Engineer: Which surface of the target does this nanobody cover?

Analyst: A patch formed by the N-terminal helix, several strands, another helical stretch and nearby loops of the 4-hydroxyphenylacetate 3-monooxygenase reductase component from Pseudomonadota. All structures and binding effects here are computed predictions, not measurements.

Engineer: The target sequence is: MSQENEHRLRFRDAMASLPAAVNIITTDGPAGRCGITATAVCSVTDTPPTLLVCINRNSAMNPVFQQNGRLCINVLNHKQEQMARHFAGMTDICMEDRFRVEEWYCGMLGLPVLRHTLTSLAGEIEQIQSIGTHQVYLVQIKQIALSEADNGLIYFKRNFHSLMQEIAAV

The starting nanobody is: EVQLVESGGGLVQPGGSLTLSCAASGFIVILDDMAWYRQAPGKKRELVAYIRSDGTIIYMKSVKGRFTISRDNAKNSVYLQMNSLRAEDTAVYYCAAFDPWDIQIYWGQGTLVTVSS

Co-folded model of the target and the binder:
């Protein structure tokens, strides 16, 4: 194993130790409707509200996101692990069938929005940069939905975990 | 672009043998876990055999001792040697690769294995 491969594997192990919120990133428009499970979401600034999303350059969904020019970040609650598994390709459910009307609606910016998330954020792609194996999408957020859900879904050590709030006495 | 291409399926008599092959392109196979799944008519897709990049191997109970999974990281390939085939092994067999970095699993198109006399 080369020194470069050994370093890459060690980096993957290190990042697996970083607990991350689980999201489903969705789009719809002239290039079609799709979505993908991802943890590579980070706030950039609130003036204007801007976040980044990283998507593998080899994903067939990159042209769809780029041509539609907008996307929704659906931040999952603890009860939504199965939906995360669908959009990660871990189940035998095809893309069209993942968008069940009981769970999804056409919402902010005309985008697929998942019901009962912790929050969903819809925005327009302002810039795209290629870095190594991934593209970094800079997204200016235009519309936000907040919900009353209070417990999260985390990806940690290569597994999904529920993040349950504990009630503090103070 | 990530692509998985299976080959080696076909019609075989009970007790016979087949070797399935899966070639991967578009990423480094050494960094990903690979597996074989199968789906019989009217049934859900099920894991048959799993091989990690560190050499860890898992088989479903019904195939243990009859099937052998292996990988050739230099060729970005995974193999399934199937011996002592039975009618219940009839299914479409799918190659899969899991990328934990992107939280994505990639699937081949499948290859049909039919075990009948």
């Amino acid at each position: 194993m080369s020194q470069e491969n050994e370093h890459r594997l060690r980096f993957r192990d290190a990042m697996a130790s970083l607990p991350a919120a689980v999201n489903i990133i969705t789009t719809d428009g002239p290039a079609g409707r799709c979505g993908i499970t991802a943890t590579a979401v980070c706030s950039v600034t609130d003036t204007p509200p801007t976040l980044l999303v990283c998507i593998n350059r080899n994903s067939a969904m990159n042209p769809v996101f780029q041509q539609n020019g907008r996307l929704c970040i659906n931040v999952l609650n603890h009860k939504q692990e199965q939906m995360a598994r669908h959009f990660a390709g871990m189940t035998d459910i095809c893309m069209e069938d993942r968008f069940r009307v009981e769970e999804w609606y056409c919402g902010m910016l005309g985008l697929p929005v998942l019901r009962h998330t912790l929050t969903s954020l819809a925005g327009e792609i302002e810039q795209i940069q290629s870095i190594g194996t991934h593209q970094v999408y800079l997204v200016q957020i235009k519309q936000i939905a907040l919900s009353e859900a209070d417990n999260g879904l985390i990806y940690f050590k290569r597994n999904f975990h529920s993040l349950m709030q504990e009630i503090a006495a103070v | 672009e990530v692509q998985l291409v299976e080959s080696g399926g076909g019609l075989v008599q009970p007790g016979g043998s087949l070797t399935l092959s899966c070639a991967a392109s578009g990423f480094i196979v050494i960094l990903d876990d690979m597996a074989w799944y199968r789906q019989a008519p009217g049934k859900k897709r099920e894991l048959v055999a799993y091989i990690r990049s560190d050499g860890t191997i898992i088989y479903m109970k019904s195939v243990k001792g009859r099937f052998t999974i292996s990988r050739d990281n230099a060729k970005n390939s995974v193999y399934l040697q199937m011996n002592s085939l039975r009618a219940e092994d009839t299914a479409v067999y799918y190659c899969a690769a899991f990328d934990p970095w992107d939280i994505q699993i990639y699937w081949g198109q499948g290859t049909l294995v039919t075990v009948s006399s």

Numbering is sequential along each chain, not by an antibody scheme. What does Trp101Gln/Asp102Asn do in the binder's CDR3?

Analyst: It is predicted to bind more weakly than the start, which remains the working design. Trp101 originally lies against target Phe11, Arg12 and Met15, while Asp102 hydrogen-bonds to target Asn56 and His134. The candidate cannot be placed reliably, so its contacts are unknown.

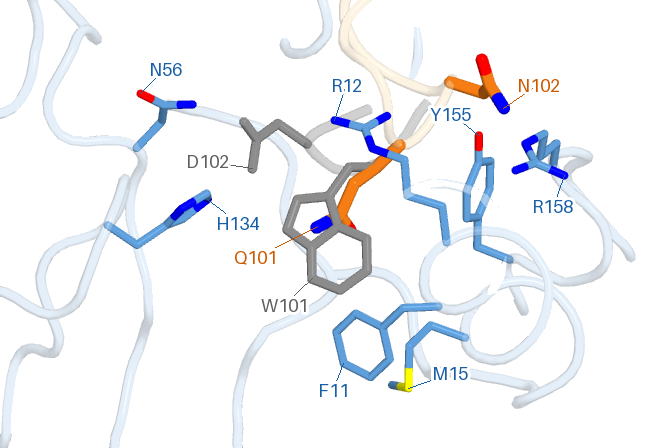
Trp101Gln/Asp102Asn overlaid on the earlier pose near target Phe11, Met15 and Asn56, with old side chains gray, new ones orange and target residues blue. Only one of the repeated predictions is pictured each time, with dashes for its possible hydrogen bonds; a bond that most other predictions lack is treated as absent in the text.

Engineer: And Trp101Ser/Gln104Phe?

Analyst: That scores far below the start. Besides the tryptophan, it replaces a glutamine that touches target Ile36 and Ala88 and hydrogen-bonds to the Thr37 backbone. No dependable pose emerges, and either mutation could be responsible.

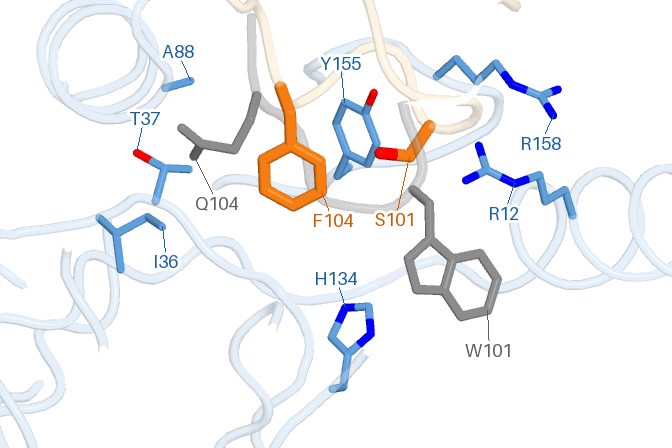
Trp101Ser/Gln104Phe overlaid on the earlier pose near target Arg12, Ile36 and Thr37.

Engineer: What about Phe98Ser/Asp99Gly, also in CDR3?

Analyst: Binding is far less likely, by the model. The pair removes a ring resting on target Met90 and a carboxylate salt-bridged to target Arg12. Glycine may also loosen the loop, though the new pose is uncertain.

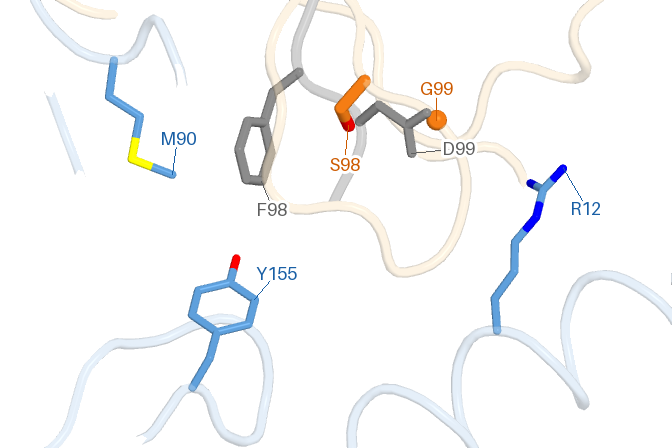
Phe98Ser/Asp99Gly with target Arg12, Met90 and Tyr155.

Engineer: How does Ile28Ala/Ile105Met fare?

Analyst: It is predicted to bind more tightly and becomes the working design. CDR1 position 28 has no steady target contact either way. In CDR3, Met105 keeps isoleucine's backbone hydrogen bond to target Ala88 and its packing against Gly89 and Met90. These contacts leave the gain unexplained.

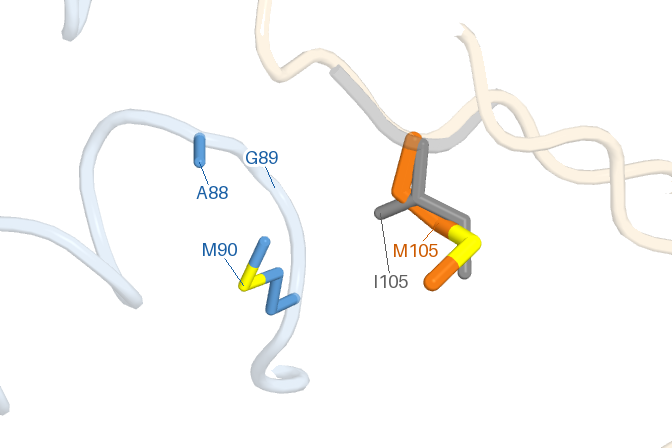
Ile105Met beside target Ala88, Gly89 and Met90.

Engineer: What does Phe27His/Ile30Tyr do in CDR1?

Analyst: It scores about level and is not kept. His27 gains a hydrogen bond to target Asn58. Tyr30 lies against target Arg8 and Arg12, where isoleucine only grazed Arg8. Binder Gln104, however, loses its bond to target Thr37, possibly offsetting those gains.

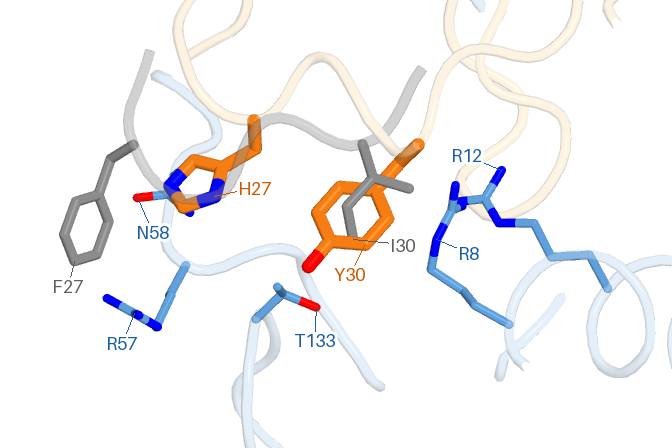
Phe27His/Ile30Tyr with target Arg8, Arg12 and Asn58.

Engineer: And Arg52Glu/Met105Tyr?

Analyst: The modelled interface deteriorates. Glu52, in CDR2, removes a positive charge near target Arg158 but finds no steady partner, and Tyr105 repeats methionine's contacts. Binder Asp32 also loses its salt bridge to target Arg12. Neither mutation can be blamed alone.

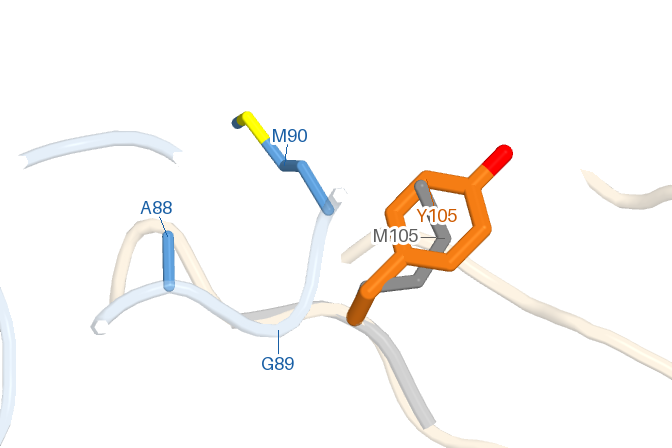
Met105Tyr beside target Ala88, Gly89 and Met90.

Engineer: What about Asp102Val by itself?

Analyst: It is predicted to be tolerated, with no real gain, so aspartate stays. Valine gives up the hydrogen bonds to target Asn56 and His134 and only brushes Thr37 and His134. Those bonds seem dispensable, or new packing, such as binder Leu31 against target Arg12, compensates.

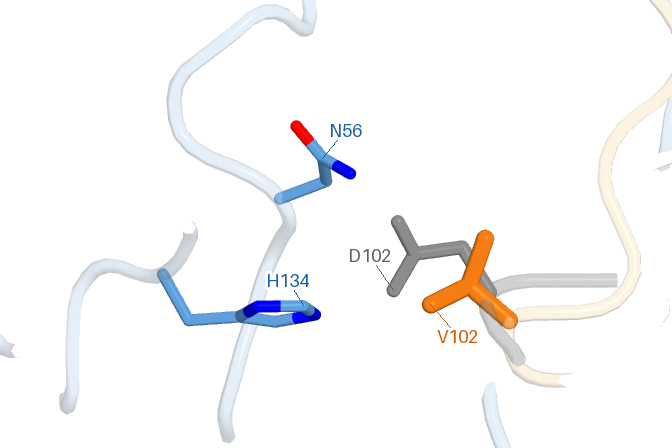
Asp102Val with target Asn56 and His134.

Engineer: How does Pro100Asn/Ile103Phe do in CDR3?

Analyst: Predicted binding is essentially unchanged, and the working design stands. Asn100 meets target Arg158 as proline did. Phe103 adds target Thr37 and Phe160 to isoleucine's partners, Thr39 and Tyr155. But binder Gln104 loses packing and hydrogen bonds, so the ring may crowd its neighbour.

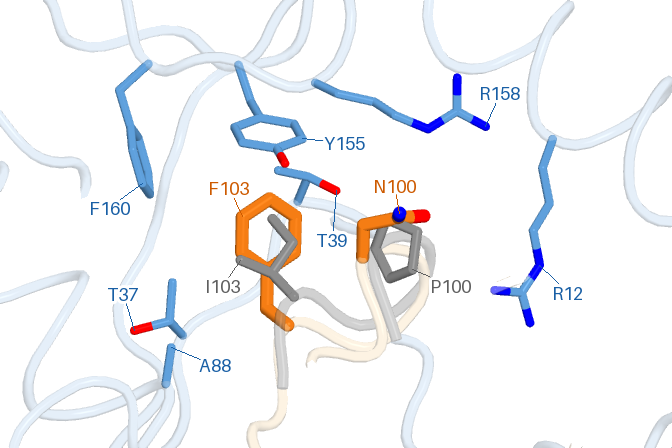
Pro100Asn/Ile103Phe with target Thr37, Thr39, Tyr155, Arg158 and Phe160.

Engineer: And Ser53Thr in CDR2?

Analyst: It is predicted to be advantageous and is carried forward. Serine sat against target Leu9, whereas threonine just grazes target Arg158. The added methyl may shift how the binder sits, but so light a contact hardly explains the gain.

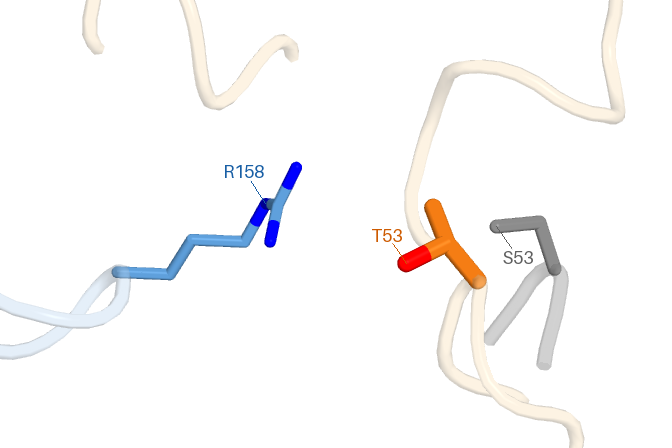
Ser53Thr near target Arg158, with the old binder overlaid on the new pose.

Engineer: What does Trp101Gln/Asp102His do?

Analyst: It scores below the working design. Gln101 still reaches target Arg12 and Met15 but not Phe11. His102 rests on target His134 without aspartate's hydrogen bonds. Since valine is tolerated at 102, the missing indole is the likelier cause.

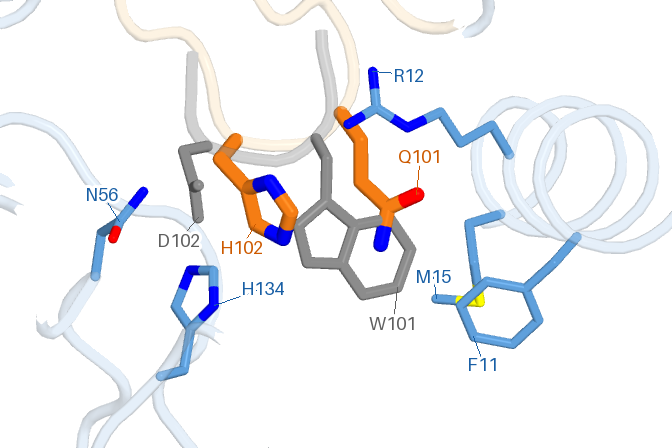
Trp101Gln/Asp102His with target Phe11, Arg12, Met15 and His134.

Engineer: And Leu31Ile in CDR1?

Analyst: This candidate is predicted to bind more weakly. Leucine nestles against target Arg8, Leu9 and Arg12, and its backbone hydrogen-bonds to Arg12. Isoleucine holds no steady contact here. Branching nearer the backbone probably suits this helix face less well.

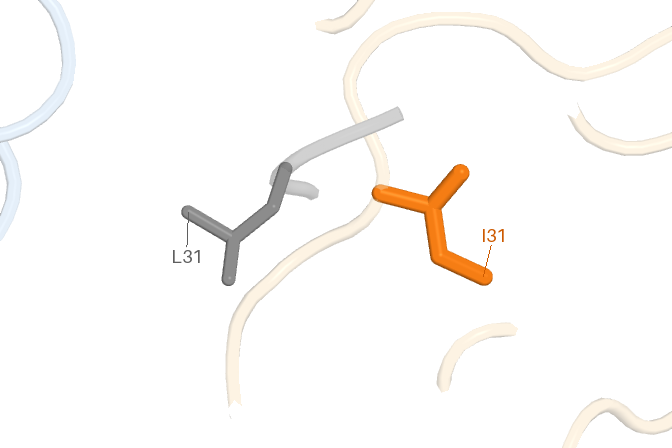
Leu31Ile, with the old binder overlaid on the new pose and no target residue near enough to draw.

Engineer: What about Asp32Tyr/Ile103Leu?

Analyst: The modelled interface improves, and both are kept. In CDR1, Tyr32 trades a salt bridge with target Arg12 for a glancing touch. Leu103 extends its packing from target Thr39 and Tyr155 to Thr37 and Phe160. Binder Arg52 also gains hydrogen bonds to target Asn159 and the Arg158 backbone. Leucine's fit plausibly helps, though the pair shares the credit.

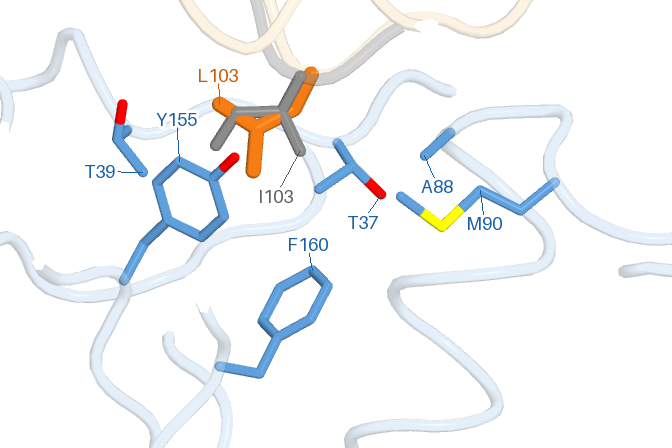
Ile103Leu among target Thr37, Thr39, Tyr155 and Phe160.

Engineer: How does Ile30Val/Thr53Val fare?

Analyst: It scores above the working design and replaces it. The shorter Val30 keeps target Met1 but loses Leu9. Val53 settles against target Arg158, which threonine only grazed. A nonpolar group may suit arginine's aliphatic stem, but neither mutation is isolated.

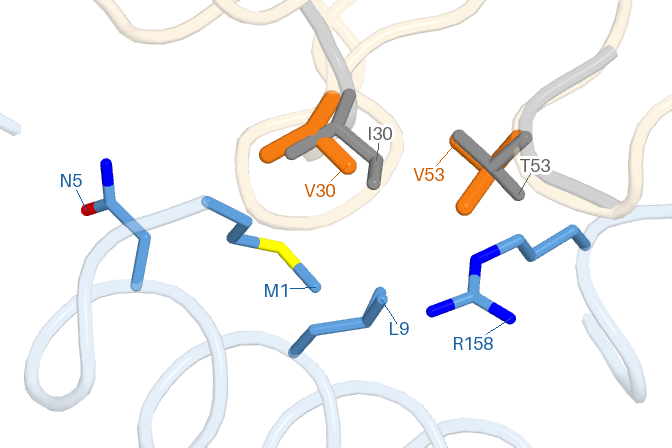
Ile30Val/Thr53Val with target Met1, Asn5, Leu9 and Arg158.

Engineer: And Leu103Ala?

Analyst: It is predicted to be severely damaging. Alanine retains target Tyr155 but loses Thr37, Thr39 and Phe160, and binder Arg52 loses its hydrogen bonds. This single mutation suggests that the site needs nonpolar bulk to fill it.

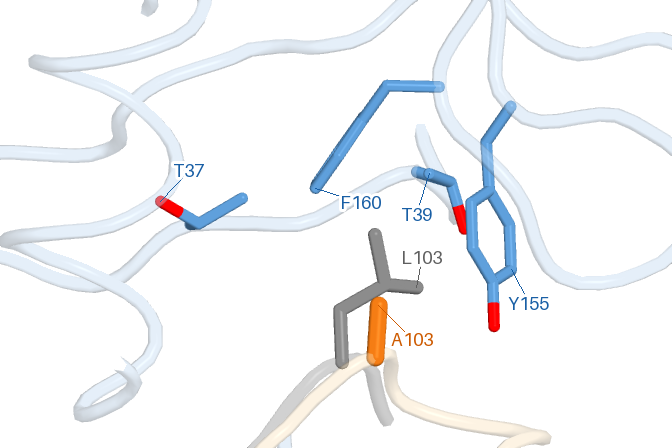
Leu103Ala among target Thr37, Thr39, Tyr155 and Phe160.

Engineer: What does Pro100Val/Leu103Ile do?

Analyst: By the model, it is less likely to bind. Val100 keeps target Arg158 and adds a backbone hydrogen bond to Tyr155, but Ile103 misses target Thr37 and Phe160. Binder Arg52 and Val53 lose contacts too. That fits a preference for leucine's shape without proving it.

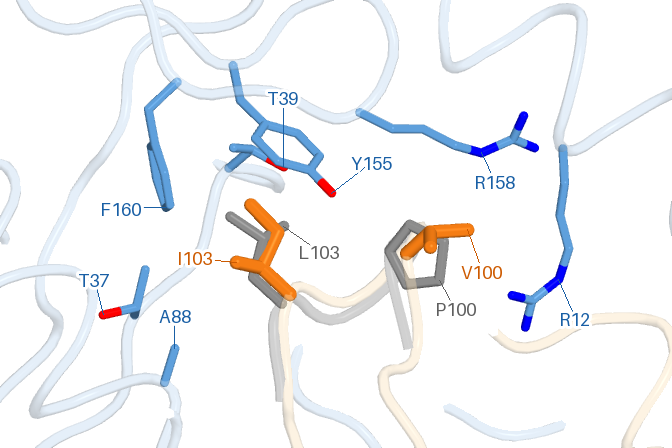
Pro100Val/Leu103Ile with target Thr37, Tyr155, Arg158 and Phe160.

Engineer: And Phe98Tyr/Trp101Ser?

Analyst: The modelled interface deteriorates sharply. Tyr98 stays on target Met90 and adds a hydrogen bond to Tyr155. Ser101 bonds to target Arg12, but the broad packing across Phe11, Arg12 and Met15 is gone, as are binder Arg52's bonds. New polar contacts apparently cannot replace the indole's surface.

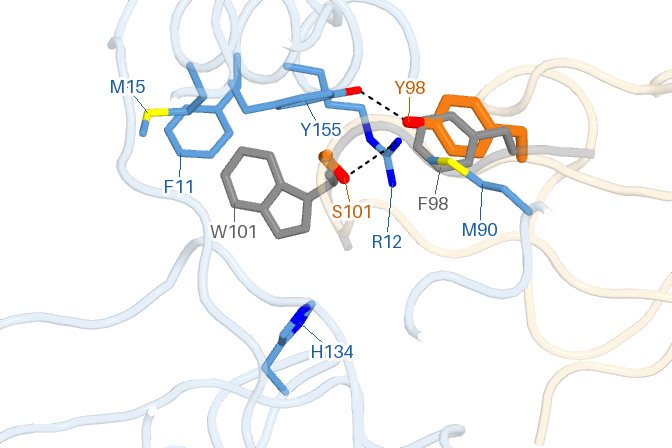
Phe98Tyr/Trp101Ser with target Phe11, Arg12, Met15, Met90 and Tyr155.

Engineer: What about Arg52Ser?

Analyst: It is predicted to bind more weakly. Arginine hydrogen-bonds to target Asn159 and the Arg158 backbone, while serine makes no steady contact, presumably for lack of reach. Those bonds appear to outweigh any repulsion from target Arg158.

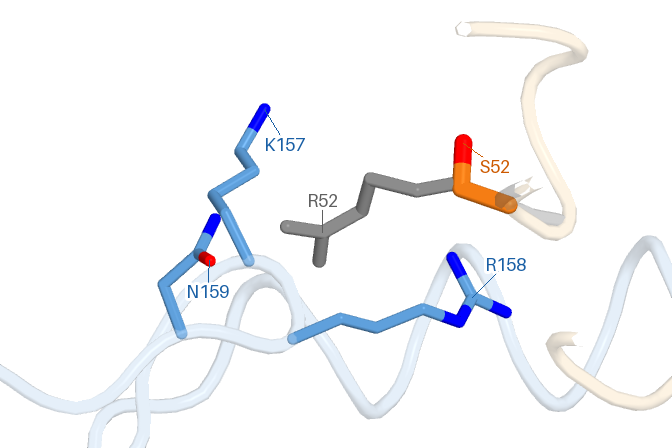
Arg52Ser near target Lys157, Arg158 and Asn159.

Engineer: And Leu31Ile/Leu103His?

Analyst: The pair scores below the working design. Ile31 keeps target Leu9 and Arg12 but loses Arg8 and the backbone hydrogen bond. His103 gains target Ala38 and a hydrogen bond to Thr39 while losing Thr37 and Phe160. Leu31Ile is unfavorable alone in an earlier candidate, so histidine's share is unclear.

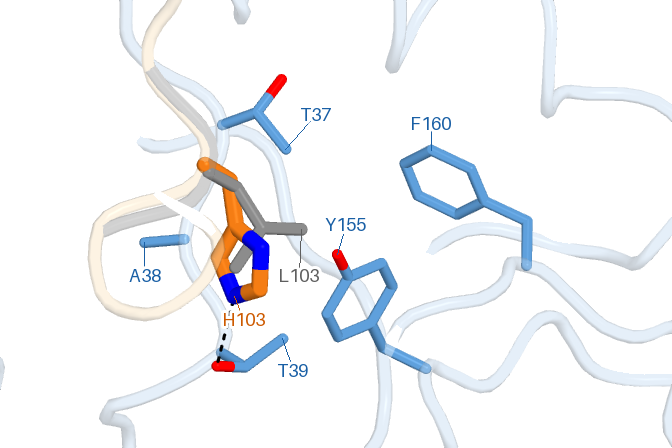
Leu103His among target Thr37, Ala38, Thr39, Tyr155 and Phe160.

Engineer: Which design is best overall?

Analyst: The one carrying Ile28Ala/Ile30Val/Asp32Tyr/Ser53Val/Ile103Leu/Ile105Met. It scores far above the start, with a confidently modelled interface.

Its sequence is: EVQLVESGGGLVQPGGSLTLSCAASGFAVVLYDMAWYRQAPGKKRELVAYIRVDGTIIYMKSVKGRFTISRDNAKNSVYLQMNSLRAEDTAVYYCAAFDPWDLQMYWGQGTLVTVSS

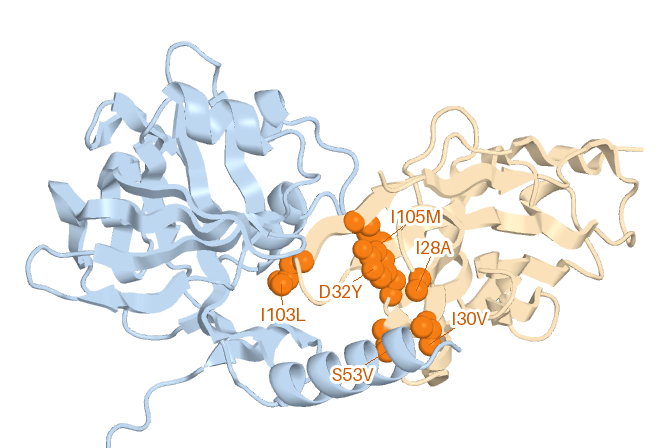
The whole final complex, with the target pale blue, the binder pale orange and side chains that differ from the start as orange spheres.

Engineer: What does this target want from a binder?

Analyst: The predictions favor an interface carried by CDR3, with tryptophan at 101 against the target's N-terminal helix and leucine at 103 spanning target Thr37, Thr39, Tyr155 and Phe160. They support keeping binder Phe98 on target Met90 and binder Asp99 paired with target Arg12, though that evidence is joint. Binder Gln104 and Met105 hold the target backbone at Phe87 and Ala88, while binder position 102 tolerates valine.

Outside CDR3, they favor leucine at 31 against the helix, a long hydrogen-bond donor like arginine at 52, and probably valine at 53 against target Arg158. They argue against small or polar replacements at 101, alanine at 103, isoleucine at 31 and serine at 52, and against trading broad packing for an extra hydrogen bond.